Side-chain swaps in a minibinder against an NTF2 family protein

The target was a nuclear transport factor 2 family protein from Actinomycetes.

Target sequence: MNSVNSALQRARAGMREHLPAERQDWTGGEEDAGTRELVRRFTDASVATDIDGLAALLRDDVRCSMPPTPGLRVGRDAVVNDWVSDGFERLKGLRAVQTSVNRQPAVAFYLWREQEGAYLPLTIDVLRVTGGAITEIVVFHDDQFPRLGLPERLPADGTE

Starting binder sequence: GDRDEVYEELLDKIEEAVDAYDEDEEEVELVLEELIDIAEKYGLSVFVVTNILSQIYEEAQKEAEDEEDKELIKSIIILIMQFMGFYILNNN

Folding the sequences together gives this model.
Amino acid sequence: MNSVNSALQRARAGMREHLPAERQDWTGGEEDAGTRELVRRFTDASVATDIDGLAALLRDDVRCSMPPTPGLRVGRDAVVNDWVSDGFERLKGLRAVQTSVNRQPAVAFYLWREQEGAYLPLTIDVLRVTGGAITEIVVFHDDQFPRLGLPERLPADGTE
Amino acid sequence: GDRDEVYEELLDKIEEAVDAYDEDEEEVELVLEELIDIAEKYGLSVFVVTNILSQIYEEAQKEAEDEEDKELIKSIIILIMQFMGFYILNNN
């Protein structure tokens, strides 16, 4: 324990160099019609597994995190490469429900599971939109869907 | 400024969590609730909370003395992220 706290004390200087300089970056994104349209485009591109369409919506310095896993992915290329490496383009049968998390726009994705005959929770992507582009994405996983009151499955036939 | 205050308050509370970790579960829970109070005090969004915690993790990993310390830091930051994520989601 003492060696860990010593490491934290030594980390204090490095931390100051990496925090956002301006307070406005400390709050949520814009809440306007342009933001709603960009969220819609994100949703549509995701469901269509359109990686180029998704990339076009990201700012070149976009940040992505996946709590509780610590660490950030920074940059459009890094985020897109992670998606491709994780098999995004091979996904078949995505559906989406638009929602909000922490008063920010979010999209809950469900994936078709043949064994279950239903769409089951996949991720919840919380989006920060500024200046007509996505600047941050925070991804929560399927275990968080009940906390948001989201359905734990969607039926076949896309009735929703 | 406010940036320096947020950083120092979060780091101070993380150090308290380290001291209590594996020794006093009730104290850990109190410290985790105080971290939420800091996020509310400064109006921090989910984006800022996850960024700051990830940066604390990365810098502390650079300063850790050995692999056991690195794993302990990771476990504590994961616990903090889980708790703050739970709070953020439940206060949607």

All structures, and every gain, loss or lack of change in binding described here, were computed rather than measured.

The first trial made the swap Y21E in the starting binder, which served as the template, meaning the best design so far. Once Y21E was introduced, the predicted interaction with the target weakened. Tyr21, in a binder loop, had rested against the target's Met1, whereas glutamate found no stable partner. A charged side chain was probably a poor substitute for a ring beside nonpolar methionine, and the swap was dropped.

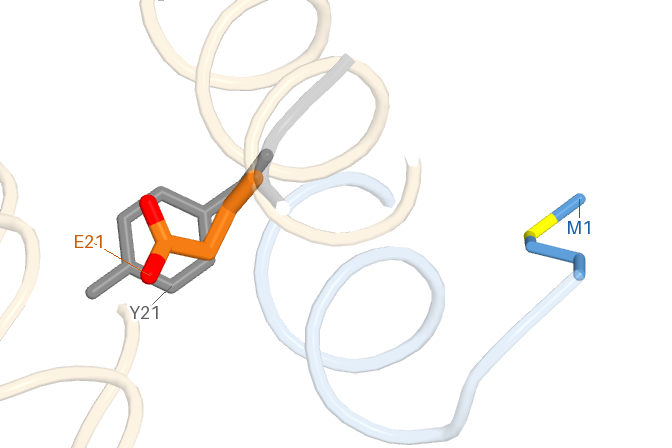
Y21E beside the target's Met1, with the old side chain gray, the new one orange and target residues blue, as in all the close-ups. Here and below, any dashes link polar atoms that lie close in one sampled model; the text goes by what most predictions agree on, which may be fewer bonds.

Against the target, the E15D variant was predicted to perform on par with the template. In the binder's first helix, Glu15 had touched the target's Asn5 and Leu8, hydrogen-bonded to Gln9 and formed a salt bridge with Arg12. The shorter aspartate kept only the salt bridge, suggesting that the other contacts were dispensable. Glu15 stayed.

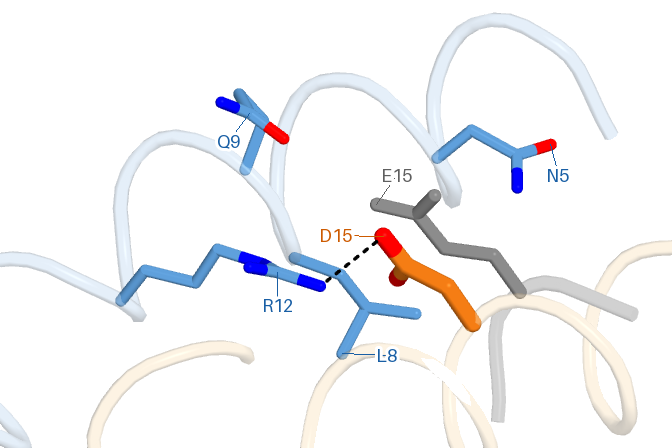
E15D with the target's Asn5, Leu8, Gln9 and Arg12.

The third trial combined T50L, Q82M and G85F, and the variant's affinity was estimated to be lower than the template's. Leu50 and Met82 met the same target residues as their predecessors, Pro67 and Pro68 respectively. Phe85, in the fourth helix, lay against the target's Phe140 and Gln144, where glycine had only grazed Phe140. The binder's Val46, however, lost its hold on the target's Asn102. The added bulk may have displaced it, but no swap could be singled out and none was kept.

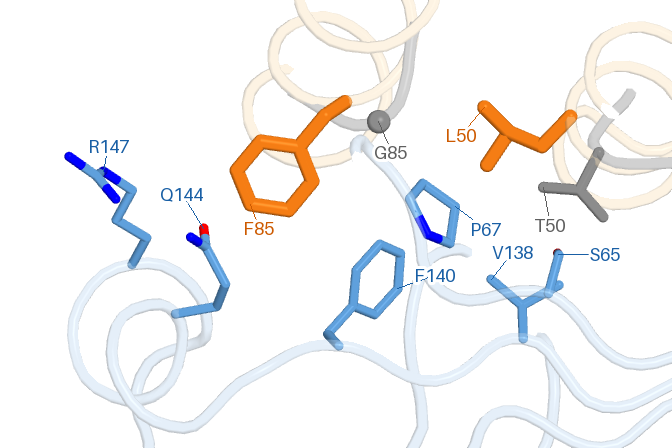
T50L and G85F near the target's Pro67, Val138, Phe140 and Gln144.

With E8P, E59G and I88Q together, the binder seemed in the model to bind less strongly than the template. Pro8 gave up salt bridges to the target's Arg12 and Arg16, Gly59 lost most of the contact with Ala11, Gly14 and Met15, and residue 88 shifted from the target's Asn102 to Val101. Proline and glycine also tend to destabilize helices, which may have contributed. The set was discarded.

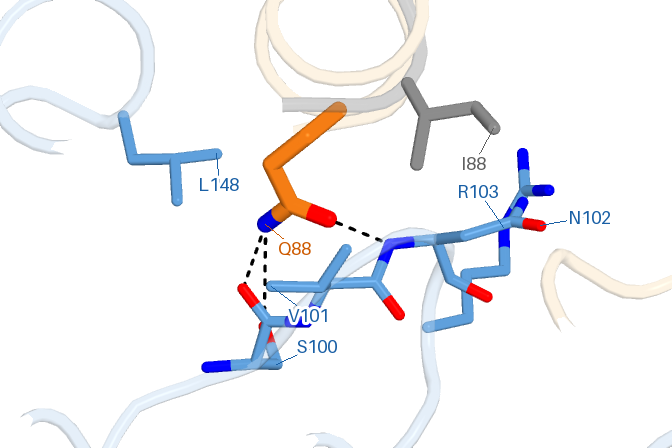
I88Q near the target's Val101, Asn102 and Arg103.

When G85S was applied, the modelled binding strengthened. Serine settled against the target's Phe140, which glycine had hardly reached. A small side chain plausibly filled this space without the crowding that phenylalanine may have caused earlier, and serine also suits a helix somewhat better than glycine does. This variant became the template.

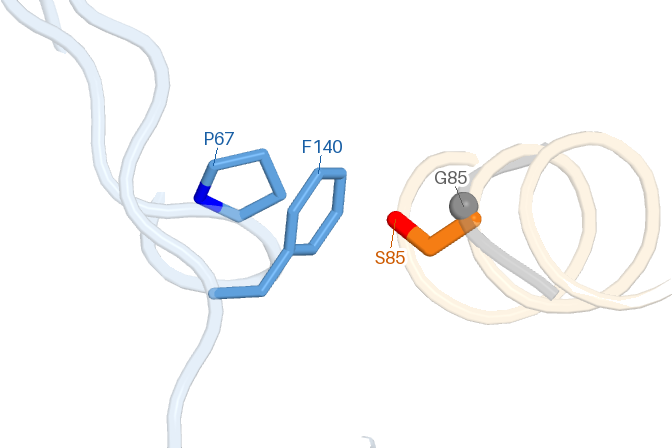
G85S with the target's Pro67 and Phe140.

Once F86N was introduced at the next position along the fourth helix, the predicted interaction strengthened. Phe86 had simply leaned on the target's Arg147. Asparagine kept that contact and added a hydrogen bond, and the binder's Asn90 also bonded to Arg147. The arginine's charged tip was apparently better served by polar partners than by a ring, and F86N was carried forward.

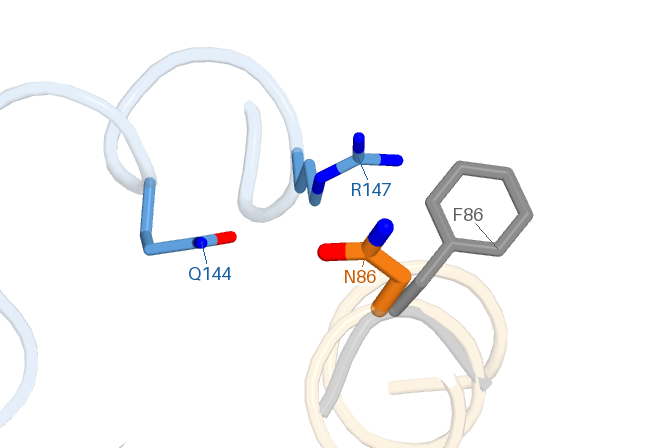
F86N with the target's Gln144 and Arg147.

In the seventh trial, the S54W, D69M and L89R variant was predicted to perform far worse than the template. Trp54, in the third helix, moved onto the target's Thr69 and Pro70 and lacked serine's hydrogen bond to the Gly71 backbone. Met69 could not reproduce aspartate's bond to the target's Ser3. Arg89 largely withdrew from the patch of Phe140, Gln144, Arg147 and Leu148 that leucine had covered, perhaps repelled by Arg147. Any of these could have mattered, and all were rejected.

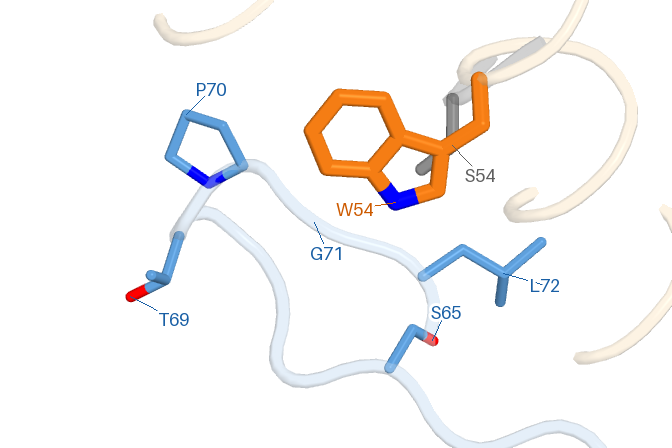
S54W near the target's Thr69, Pro70, Gly71 and Leu72.

The D2I variant's affinity was estimated to be close to the template's. Near the binder's amino terminus, Asp2 had formed a salt bridge with the target's Arg23 and touched Trp26, while isoleucine only brushed Arg23. This peripheral charge pair seemed to contribute little. The template was unchanged.

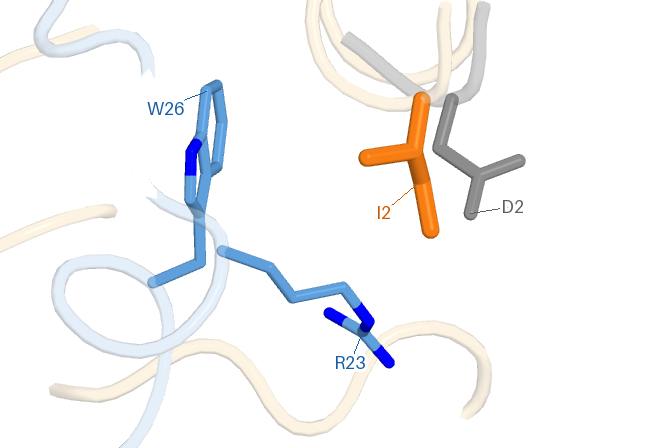
D2I with the target's Arg23 and Trp26.

A variant carrying Y7F, K41R and E63R appeared, by prediction, to bind about as strongly as the template. Phe7 lost the tyrosine's hydrogen bonds to the target backbone but still lay against Met15 and Leu19. Residue 41 had little contact in either form. Arg63 forfeited a salt bridge with the target's Arg10 yet kept a backbone hydrogen bond and bonded to that residue's main chain. The lost polar contacts were either minor or compensated, and the swaps were not adopted.

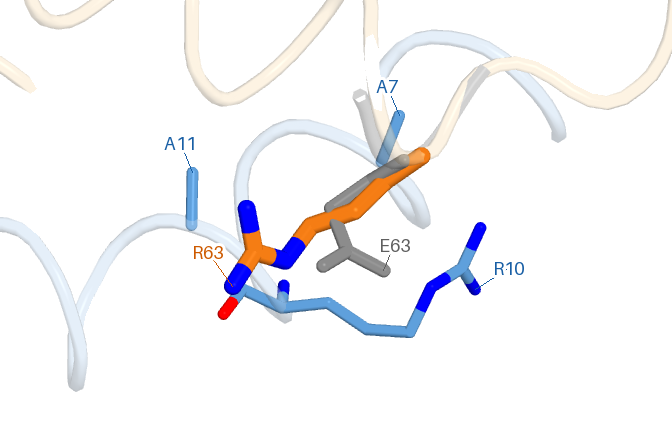
E63R with the target's Ala7, Arg10 and Ala11.

When E59W and A60K were applied, the computed binding weakened greatly. Glu59, in the third helix, had fitted against the target's Ala11 and Met15, whereas tryptophan lay over Gly14 and His18. Ala60 had sat just within reach of the target's Ala7, Leu8 and Ala11, and lysine made no lasting contact. The binder's Glu15 and Val18 also lost contacts with the same target helix, suggesting that the larger pair disturbed a close fit. Both were dropped.

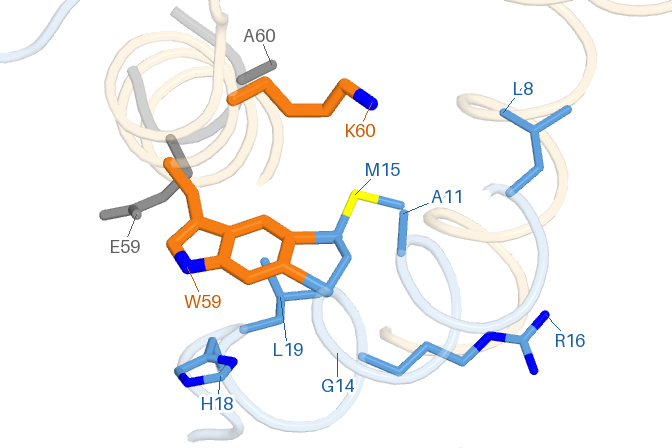
E59W and A60K near the target's Leu8, Ala11, Gly14, Met15 and His18.

Once S45N, S54T and D69L were introduced, the predicted interaction weakened. In the loop before the third helix, Asn45 bonded to the backbone of the target's Thr27 instead of Trp26. Thr54 lost the hydrogen bond to the target's Gly71, and Leu69 stayed beside Ser3 and Val4 without bonding to Ser3. The Gly71 and Ser3 bonds had also vanished in the seventh trial, hinting that at least one was useful. The template stood.

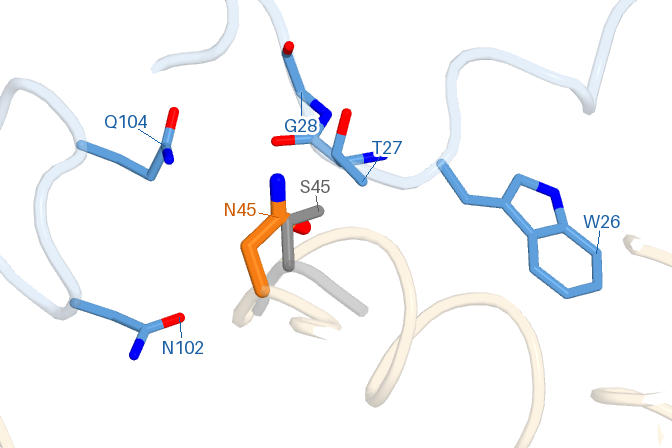
S45N with the target's Trp26, Thr27 and Gly28.

The S54P, Q55Y and E65R variant was predicted to perform far worse against the target than the template. Pro54 touched the target's Pro70 and Leu72 but could not donate a hydrogen bond to Gly71. Tyr55 traded the target's Met15 for Leu72, and Arg65 gained a bond to Ser3. Nearby, the binder's Phe47 lost contact with the target's Leu127 and Arg128. Proline may have distorted the third helix, although its effect was not isolated. None was retained.

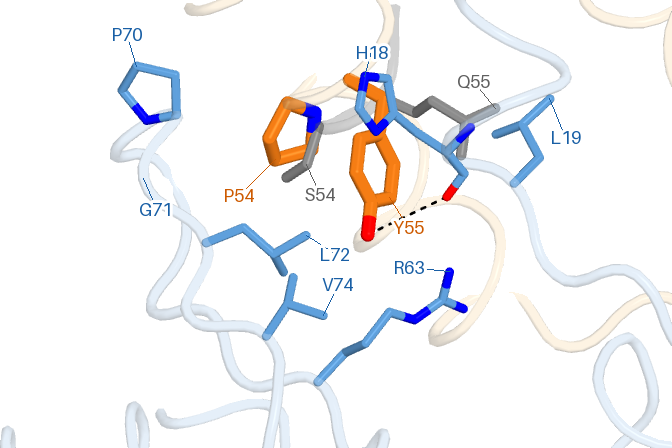
Q55Y and S54P near the target's His18, Pro70, Gly71 and Leu72.

For R3P, I77F and N92V together, affinity was estimated to be lower than the template's. Pro3 touched the target's Trp26 but lacked arginine's hydrogen bond to the Arg16 backbone. Phe77 gained contact with the target's Leu8 and Pro70. At the binder's carboxyl terminus, Val92 lost asparagine's bonds to the backbone of the target's Ser100 and Asn102. The new nonpolar contacts apparently did not offset the losses at the chain ends, and the set was dropped.

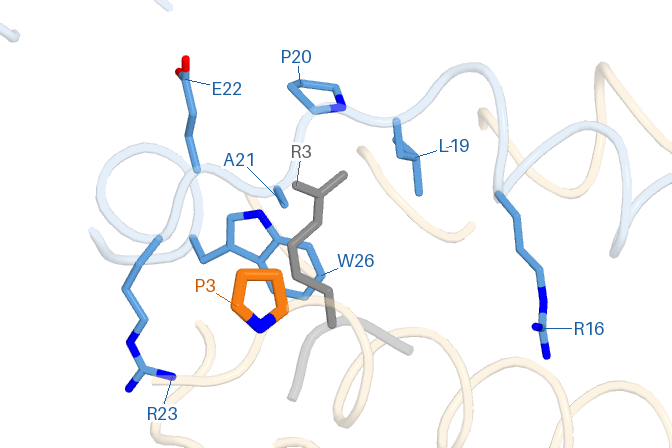
R3P near the target's Arg16, Leu19, Ala21 and Trp26.

In the fourteenth trial, the N51Y, S54N and L89I variant seemed in the model to bind more strongly than the template. Tyr51 gave up a hydrogen bond to the target's Glu136 but reached Pro20, Arg63 and the His18 backbone while still touching Leu72. Asn54 preserved the Gly71 bond that tryptophan, threonine and proline had lost. Ile89 kept leucine's contacts and added the target's Val101, and the binder's Asn86 gained a bond to Gln144. Broader packing may explain the gain, though the credit could not be divided. All three swaps entered the template.

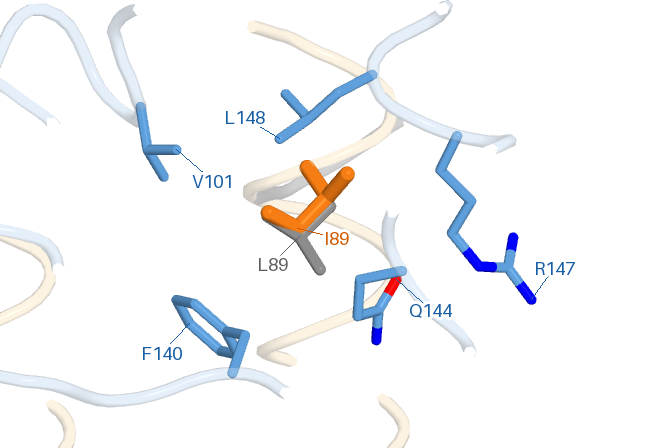
L89I with the target's Val101, Phe140, Gln144, Arg147 and Leu148.

When V48E was applied, the predicted binding persisted essentially unchanged. Val48, early in the third helix, had rested against the target's Trp26, whereas glutamate formed a salt bridge with Arg23. The binder's Val6, Leu44 and Ser45 also lost contacts with Trp26, so the new charge pair may merely have balanced those losses. Val48 stayed.

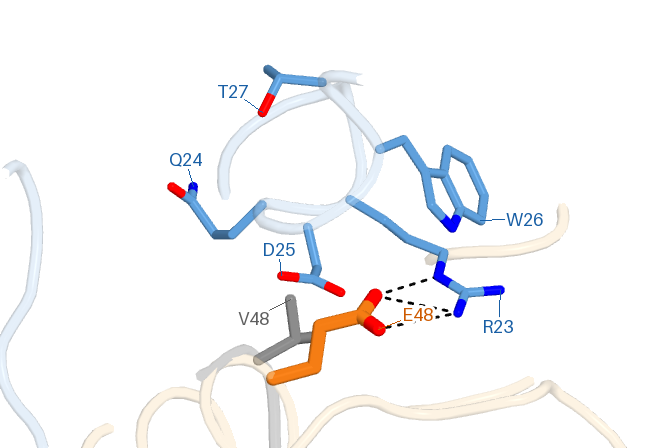
V48E near the target's Arg23 and Trp26.

Once E8G was introduced alone, the modelled interaction remained about the same. Glycine abandoned the salt bridges from the first helix to the target's Arg12 and Arg16, so these appeared expendable. Their loss was therefore unlikely to explain, by itself, the decline in the fourth trial. The swap was not kept.

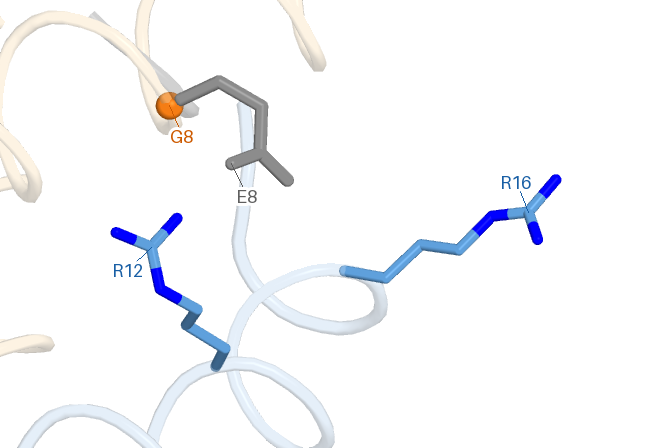
E8G with the target's Arg12 and Arg16.

The S45D and T50F variant was predicted to perform better against the target than the template. Asp45 bonded to the backbone of the target's Gly28 in place of Trp26. Thr50 had touched only the target's Pro67, as had leucine in the third trial, but phenylalanine also reached Val138 and Phe140. The binder's Val46 gained contact with Val138 as well. Fuller coverage of this nonpolar patch was a plausible cause, although Asp45 may have contributed. Both swaps were kept.

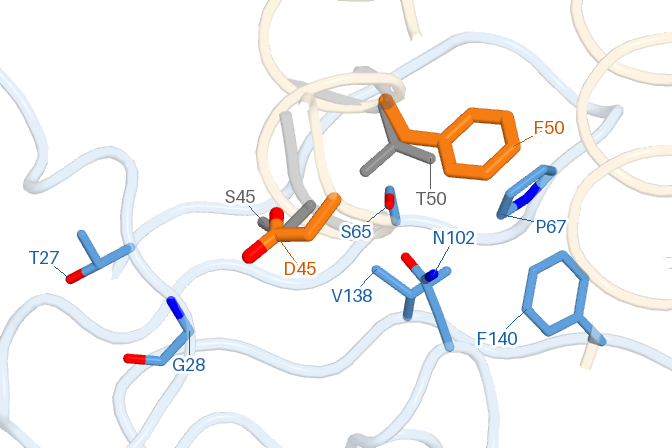
S45D and T50F near the target's Gly28, Pro67, Val138 and Phe140.

This last template was the best design overall. It carried S45D, T50F, N51Y, S54N, G85S, F86N and L89I, and was predicted to bind far better than the starting binder, with a confidently modelled interface.

Final binder sequence: GDRDEVYEELLDKIEEAVDAYDEDEEEVELVLEELIDIAEKYGLDVFVVFYILNQIYEEAQKEAEDEEDKELIKSIIILIMQFMSNYIINNN

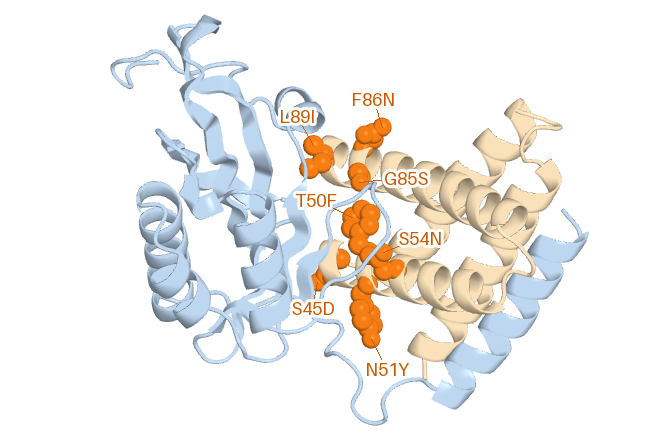
The final complex, with the target pale blue, the binder pale orange and side chains that differ from the start shown as orange spheres.

Overall, the predictions favored nonpolar coverage of the target's Pro67, Val138 and Phe140 and the adjoining strands, supplied by the binder's Val46, Phe47 and Phe50, with Ile89 reaching Val101 and Leu148. They favored a small serine at binder position 85 beside the target's Phe140 and a hydrogen-bonding asparagine at 86 facing Arg147, the only gains traced to single swaps. With less certainty, they favored Asp45, an aromatic residue at 51 and a compact donor at 54 able to bond to the target's Gly71. The binder's first helix, never improved, held the target's amino-terminal helix and Trp26.

Predicted binding fell when the binder's Tyr21 became glutamate. It also fell in combinations that placed bulky residues at binder positions 59 and 60, tryptophan, threonine or proline at 54, or arginine at 89, or that removed the hydrogen bonds of Asp69 or Asn92, so the predictions tentatively favored avoiding these. Salt bridges from binder positions 2, 8 and 63 could be lost without evident cost, and adding one at 48 brought no net predicted gain.